# Ranking minibinder variants against an Anaerotignum DNA-packaging protein

The target was a DNA-packaging protein from Anaerotignum, or possibly one domain of it.

Target sequence: MMGLAEYKTALRISHDKLNNDIQSNIEACKKDMERVGITGMDDTDPLIHKAIELFLKWQYNFMAEGEKYERAYKEMRDGLSLCGDYNDRQEKSCSK

Starting binder: PSPAARQAHREEVVRDLAHTGGVPLPPPGPTKAQALAVVDRGARNRGFSPARRERLRALVEDLY

A model of the two together, with the target as the first chain:
């Protein structure tokens, strides 16, 4: 719930008709991150927020550059999956 | 809402549907059939999941 308005601003979507689609895509993004082992997904975490923003810009073809955002999302997602603060493989400190 | 306000809103939403699908904008005053075609063409162009395609089609049904 928190952050939908921020995502809509980033997507330049000012009406409410796509709110359900955007929310569904946010959930799809979280599922995709879970698929690769990411845990602790909290929208207040800046890296999680940014990853979701990139995913949404991919899905909505932001500025006709969806392919760029697809690459950026996948690169960030894969990086997060290797960071101990974002997986449960072991107790970690990803202090950077 | 006035008929003109409803038309403007429909045009705005259909514009966003065309953008997400990489589909050319339809003429002003799109019909439900044209809007559904935008969604279906976008699904082919951009590979929407079946679930997303159905959500966008349901959105159009509600819009009209």

Every structure and binding verdict here came from a prediction, not a measurement.

## Trial 1: R46P

R46P gave a far poorer predicted binder than the starting design, the first incumbent. Arg46, in the binder's second helix, had hydrogen-bonded to the backbone of target Trp58, and the variant could not be placed reliably. Proline cannot donate that bond and tends to break helices; either could have mattered.

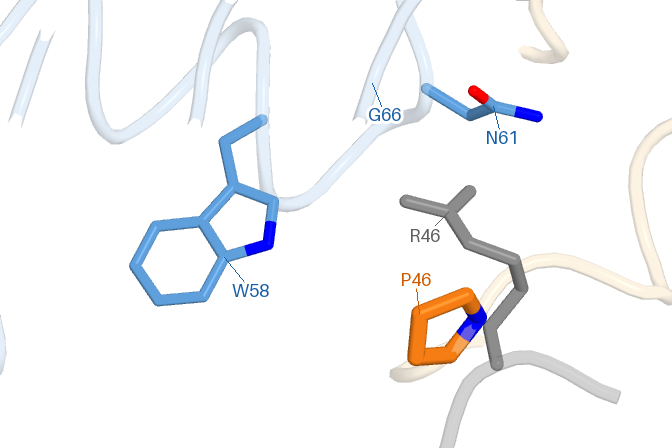
R46P near target Trp58, Asn61 and Gly66, with the old side chain gray, the new one orange and target residues blue. In every panel, a dashed line is a polar contact in that particular model; the description keeps to bonds found in a majority of the models.

## Trial 2: V13I/R52Q/D62Y

V13I/R52Q/D62Y came out far behind in the prediction. Binder Val13, in the first helix, had rested against target His15 and Lys17, while Arg52 and Asp62, in the third, had formed salt bridges with target Asp21 and Lys17, respectively. No dependable binding mode remained. Losing both charges was a plausible cause, but the substitutions were not separated.

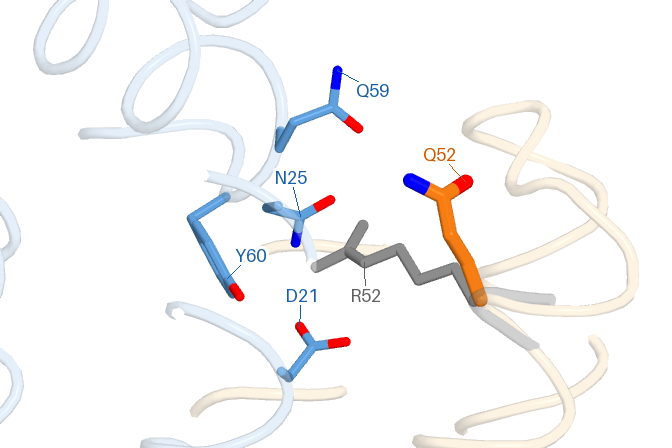
R52Q laid onto the incumbent's pose, beside target Asp21, Asn25, Gln59 and Tyr60.

## Trial 3: R52E

R52E was computed to be strongly unfavorable. It put a negative charge where binder Arg52 had paired with target Asp21, probably turning attraction into repulsion, and the binder's position became uncertain.

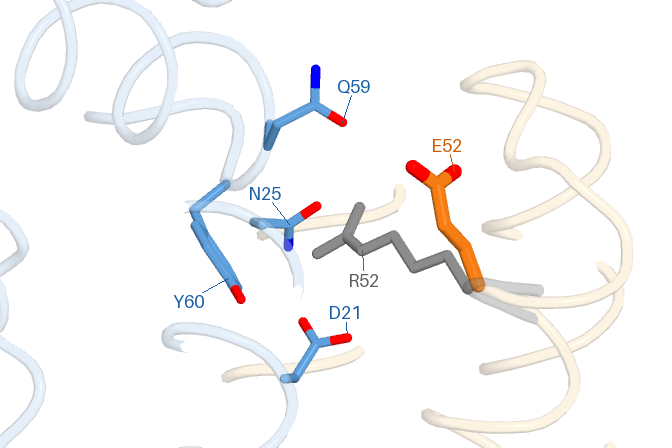
R52E overlaid on the incumbent's pose, with target Asp21, Asn25, Gln59 and Tyr60.

## Trial 4: A4E/T20L/R52E

With A4E/T20L/R52E, the modelled interface deteriorated sharply. In the binder's first helix, Ala4 had made no lasting contact, whereas Thr20 had hydrogen-bonded to the backbone of target Gln59 and touched target Tyr60. The variant had no convincing placement, but R52E alone had done the same, so little could be learned about its companions.

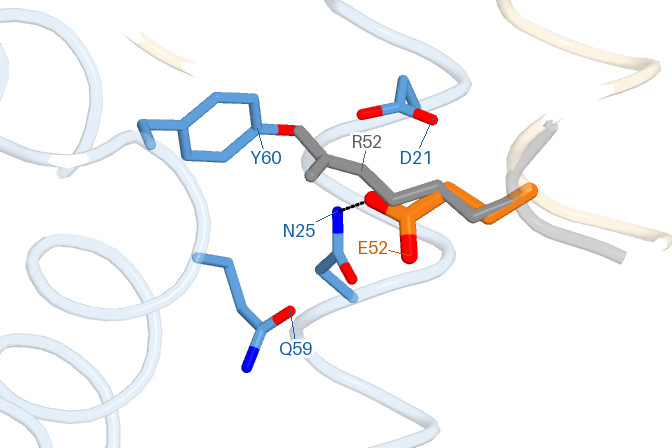
R52E among target Asp21, Asn25, Gln59 and Tyr60.

## Trial 5: D62Y

D62Y alone made a much poorer predicted binder. Neutral, bulky tyrosine could not reproduce the salt bridge from binder Asp62 to target Lys17, and no trustworthy complex emerged. That charge pair appeared to help anchor the third helix.

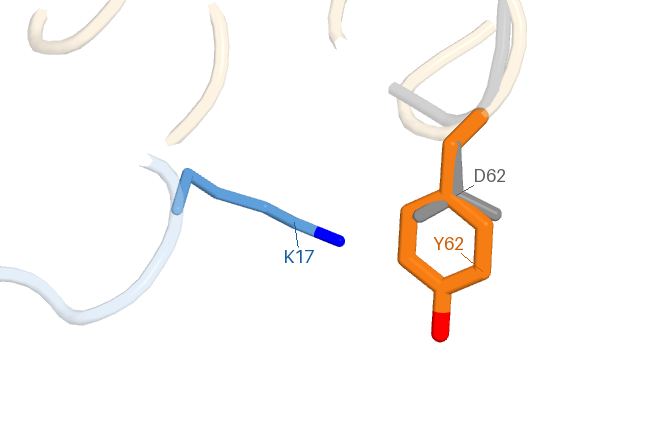
D62Y superimposed on the incumbent's pose, next to target Lys17.

## Trial 6: P30F/R52Q/L56Y

The prediction put P30F/R52Q/L56Y far behind. Binder Pro30 lay in a loop without steady target contact, while Arg52 and its third-helix neighbor Leu56 had both leaned on target Asp21. The variant's docking was uncertain, perhaps through the lost charge or crowding by tyrosine.

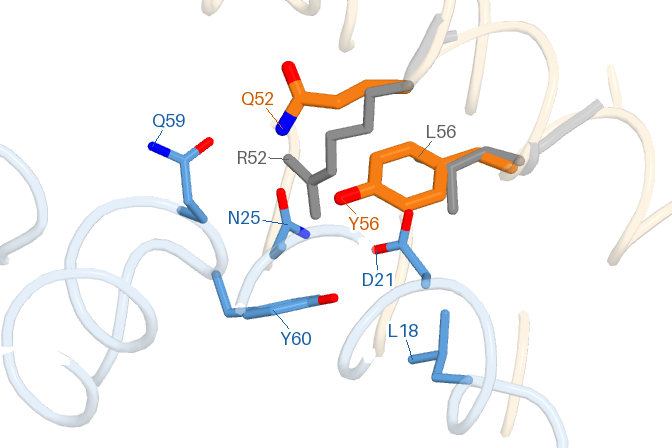
R52Q and L56Y laid onto the incumbent's pose, with target Leu18, Asp21, Asn25, Gln59 and Tyr60.

## Trial 7: R52M

The modelled interface deteriorated greatly under R52M. Methionine kept a long, flexible side chain at binder position 52 but offered target Asp21 no charge, and the binder found no clear orientation. Packing alone seemed insufficient here.

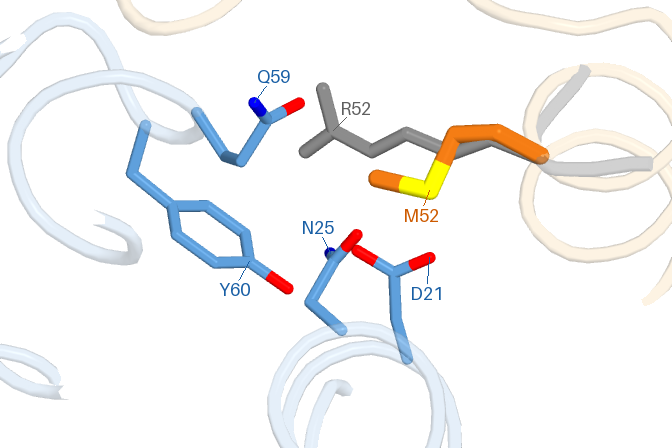
R52M overlaid on the incumbent's pose, near target Asp21, Asn25, Gln59 and Tyr60.

## Trial 8: L56E

L56E was computed to be highly unfavorable. Binder Leu56 had lain against target Asp21, so glutamate would probably have brought two carboxylates together. The resulting complex was too uncertain to confirm this.

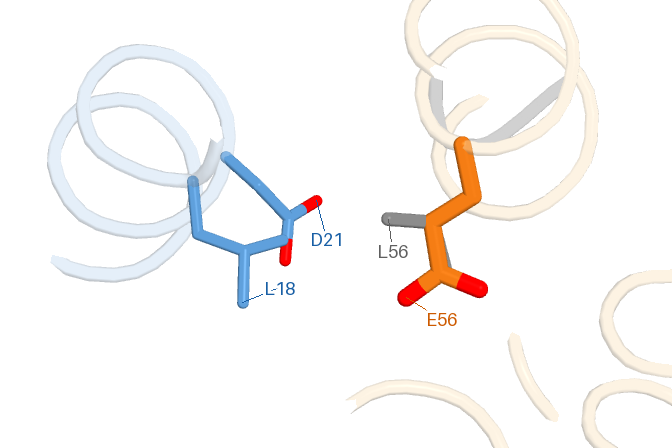
L56E placed on the incumbent's pose, beside target Leu18 and Asp21.

## Trial 9: R46T

R46T fell far behind in the prediction, leaving the starting design as incumbent. The variant lacked a reliable placement. Threonine was probably too short to reach the backbone of target Trp58 and, like proline, is less suited to a helix than arginine.

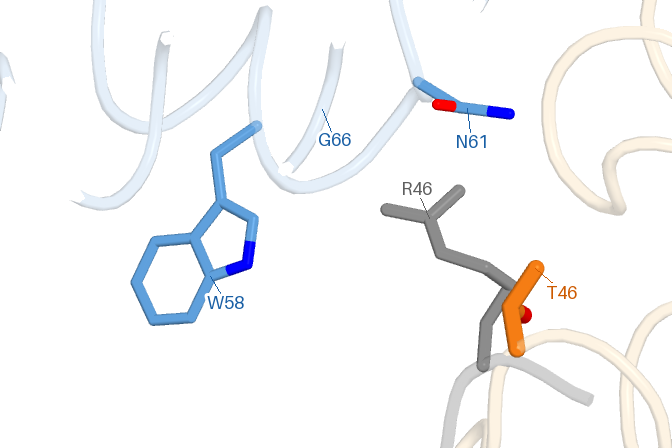
R46T with target Trp58, Asn61 and Gly66.

## Trial 10: T20L

T20L gave a far better predicted binder and became the incumbent. Binder Leu20 gave up threonine's hydrogen bond to the backbone of target Gln59 but nestled against target Leu18 as well as Tyr60, a nonpolar pairing that plausibly suited leucine.

Elsewhere, binder His19 gained a hydrogen bond to the backbone of target Asn61 and contact with target Ala64. Binder Arg55 settled against target Asp21, while binder Asp16 lost contact with target Leu18. Some of the benefit may have come through these adjustments.

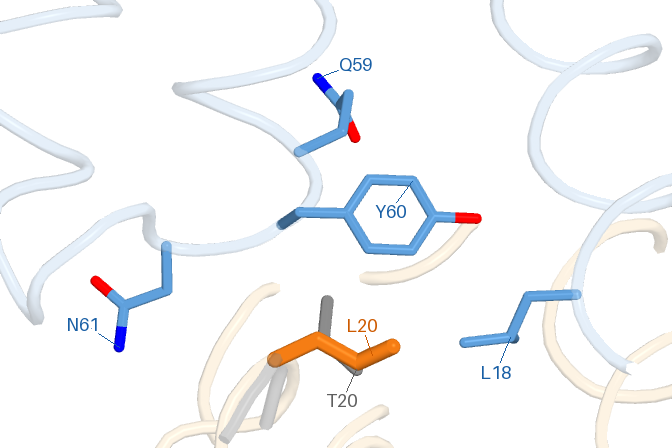
T20L among target Leu18, Gln59, Tyr60 and Asn61.

## Trial 11: D16N

Made on the new incumbent, D16N was computed to be very unfavorable. Asn16, in the binder's first helix, kept aspartate's hydrogen bond to target His15 and added packing against target Ile13 and Leu18. However, binder His19 exchanged its hydrogen bonds with target Asn61 for simple contact and left target Ala64. Those losses, or the missing charge, may have outweighed the extra local packing.

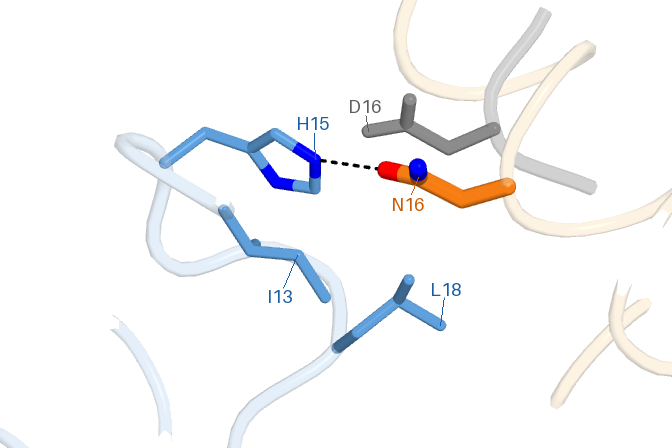
D16N beside target Ile13, His15 and Leu18.

## Trial 12: D16L/G22N/D62Y

D16L/G22N/D62Y yielded a much poorer predicted binder. It removed the groups through which binder Asp16 and Asp62 had bonded to target His15 and Lys17, and enlarged binder Gly22, a loop residue that had only grazed target Asn61. No credible arrangement remained. D62Y had been damaging by itself in the starting design and might have sufficed here.

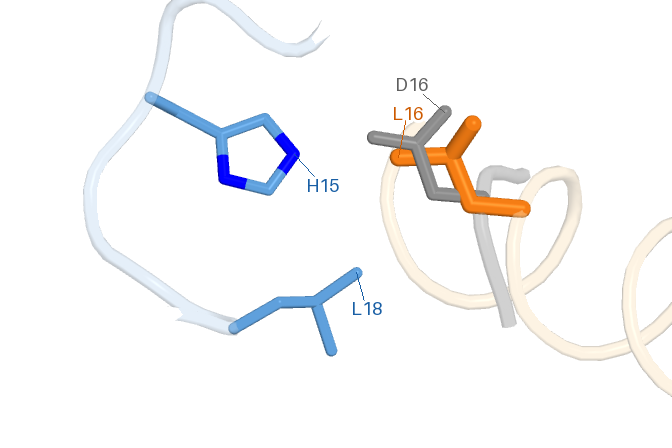
D16L near target His15 and Leu18.

## Trial 13: V13A/L20K/R52Y

Under V13A/L20K/R52Y, the modelled interface deteriorated severely. Alanine offered target His15 and Lys17 less surface than valine, lysine brought charge toward target Leu18 and Tyr60, and tyrosine removed the salt bridge to target Asp21. In this incumbent, binder Arg52 had also hydrogen-bonded to the backbone of target Gln59. Any of the three substitutions could have explained the ill-defined complex.

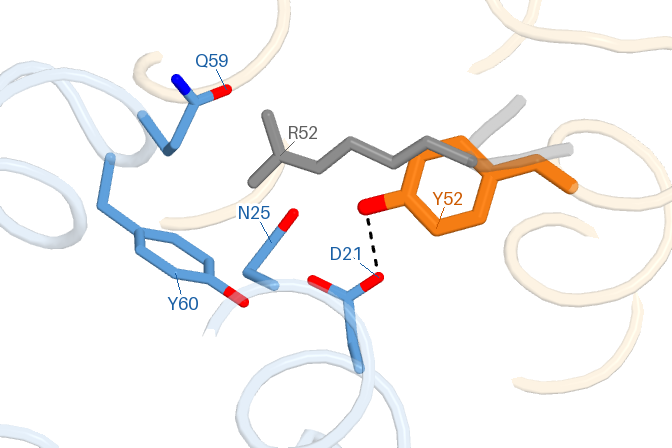
R52Y with target Asp21, Asn25, Gln59 and Tyr60.

## Trial 14: E12N

E12N came out far behind in the prediction. Glu12, in the binder's first helix, had rested on target His15, and the variant could not be positioned with confidence. Shorter reach, lost charge or asparagine's weaker helix preference might have contributed; that modest contact hardly explained so large an effect.

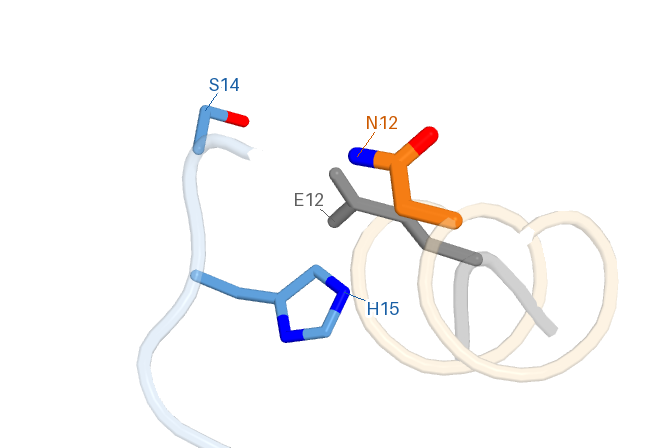
E12N next to target Ser14 and His15.

## Trial 15: L20T/N45R/L59V

L20T/N45R/L59V was computed to be strongly favorable, and all three substitutions passed into the new incumbent. The binder's restored Thr20 touched target Tyr60 but no longer Leu18. Val59, in the third helix, kept leucine's contact with target Lys17 and likewise left Leu18. Position 45, in the second helix, engaged the target steadily as neither asparagine nor arginine. Binder Arg55 also lost its packing against target Asp21 and its hydrogen bond to target Ser24.

These contacts did not explain the gain. Since leucine had beaten threonine at position 20 when tested alone, N45R, L59V or their combination was the likelier source.

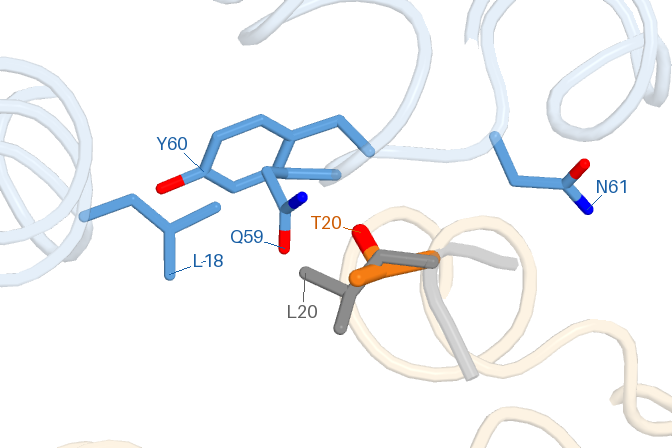
L20T among target Leu18, Gln59, Tyr60 and Asn61.

## Trial 16: L17I/L56S/L63S

L17I/L56S/L63S was a far poorer predicted binder than the new incumbent. Binder Leu17 and Leu63 had only brushed target Leu18 and Lys17, respectively, while binder Leu56 had sat against target Asp21. The variant's binding mode was unresolved. Replacing two leucines with small, polar serines may have weakened the interface or the binder's own fold, though no substitution was isolated.

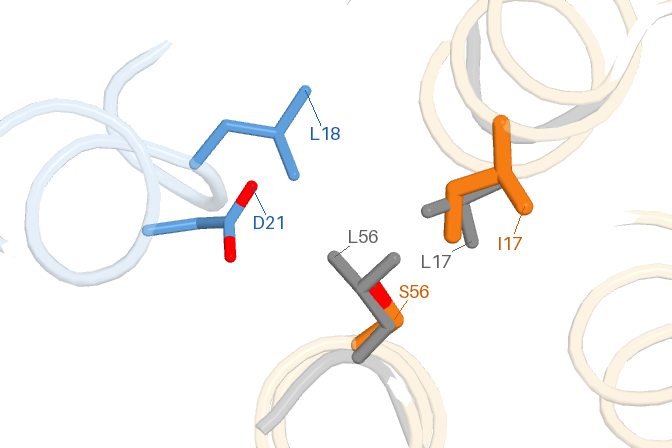
L56S and L17I laid onto the incumbent's pose, near target Leu18 and Asp21.

## Trial 17: R52K

R52K came out behind in the prediction. Binder Lys52 hydrogen-bonded to both the backbone and side chain of target Gln59, but lost arginine's salt bridge and packing with target Asp21. Keeping the positive charge may have limited the damage, yet arginine's longer, forked side chain seemed necessary to span both partners.

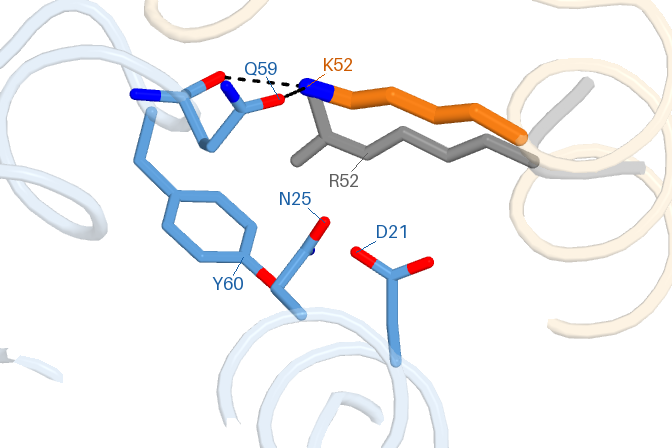
R52K beside target Asp21, Asn25, Gln59 and Tyr60.

## Trial 18: A4E

A4E finished about level in the prediction and was not carried forward. Neither alanine nor glutamate at binder position 4 made a persistent target contact, consistent with a tolerant site outside the interface.

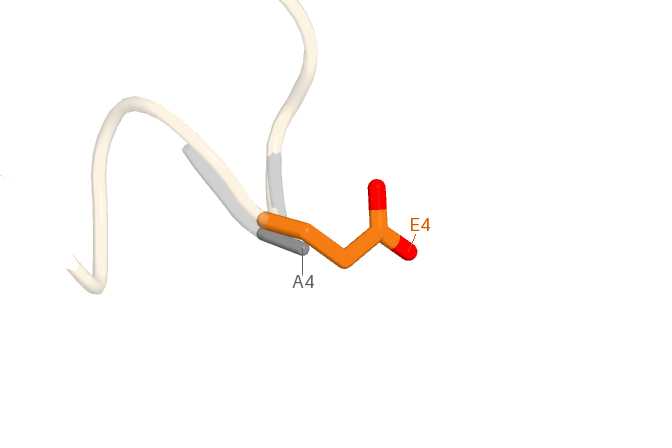
A4E, with no target residue close enough to be drawn.

## The resulting design: N45R/L59V

The best design overall was the incumbent from trial 15, a far better predicted binder than the start, with a confidently modelled interface. Because position 20 had returned to threonine, it differed from the start only by N45R/L59V.

Final binder: PSPAARQAHREEVVRDLAHTGGVPLPPPGPTKAQALAVVDRGARRRGFSPARRERLRAVVEDLY

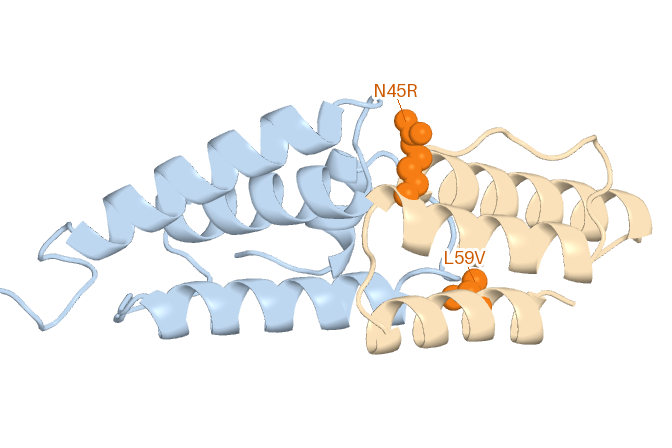
The final complex, with the target pale blue, the binder pale orange and the N45R/L59V side chains as orange spheres.

## What this target wants from a binder

The predictions favored complementary charges along the binder's third helix: Arg52 and Arg55 facing target Asp21, and Asp62 facing target Lys17. Arg52 also reached the backbone of target Gln59, and every variant replacing it fell behind, even with lysine. Nonpolar Leu56 and Val59 supplied packing beside these salt bridges. In the second helix, the predictions preferred Arg46, a long hydrogen-bond donor to the backbone of target Trp58.

In the first helix, the favored design surrounded target His15 with binder His9, Glu12, Val13 and Asp16, and both acids outperformed asparagine. Binder His19 made a backbone hydrogen bond to target Asn61. Position 20 accepted an uncharged side chain against target Tyr60: leucine won the direct comparison, although the best design carried threonine. Arg45 and Val59 were favored together, for unclear reasons, and were never tested with Leu20.

The predictions argued against acidic side chains near target Asp21, tyrosine in place of the acid facing target Lys17, and proline or threonine at binder position 46.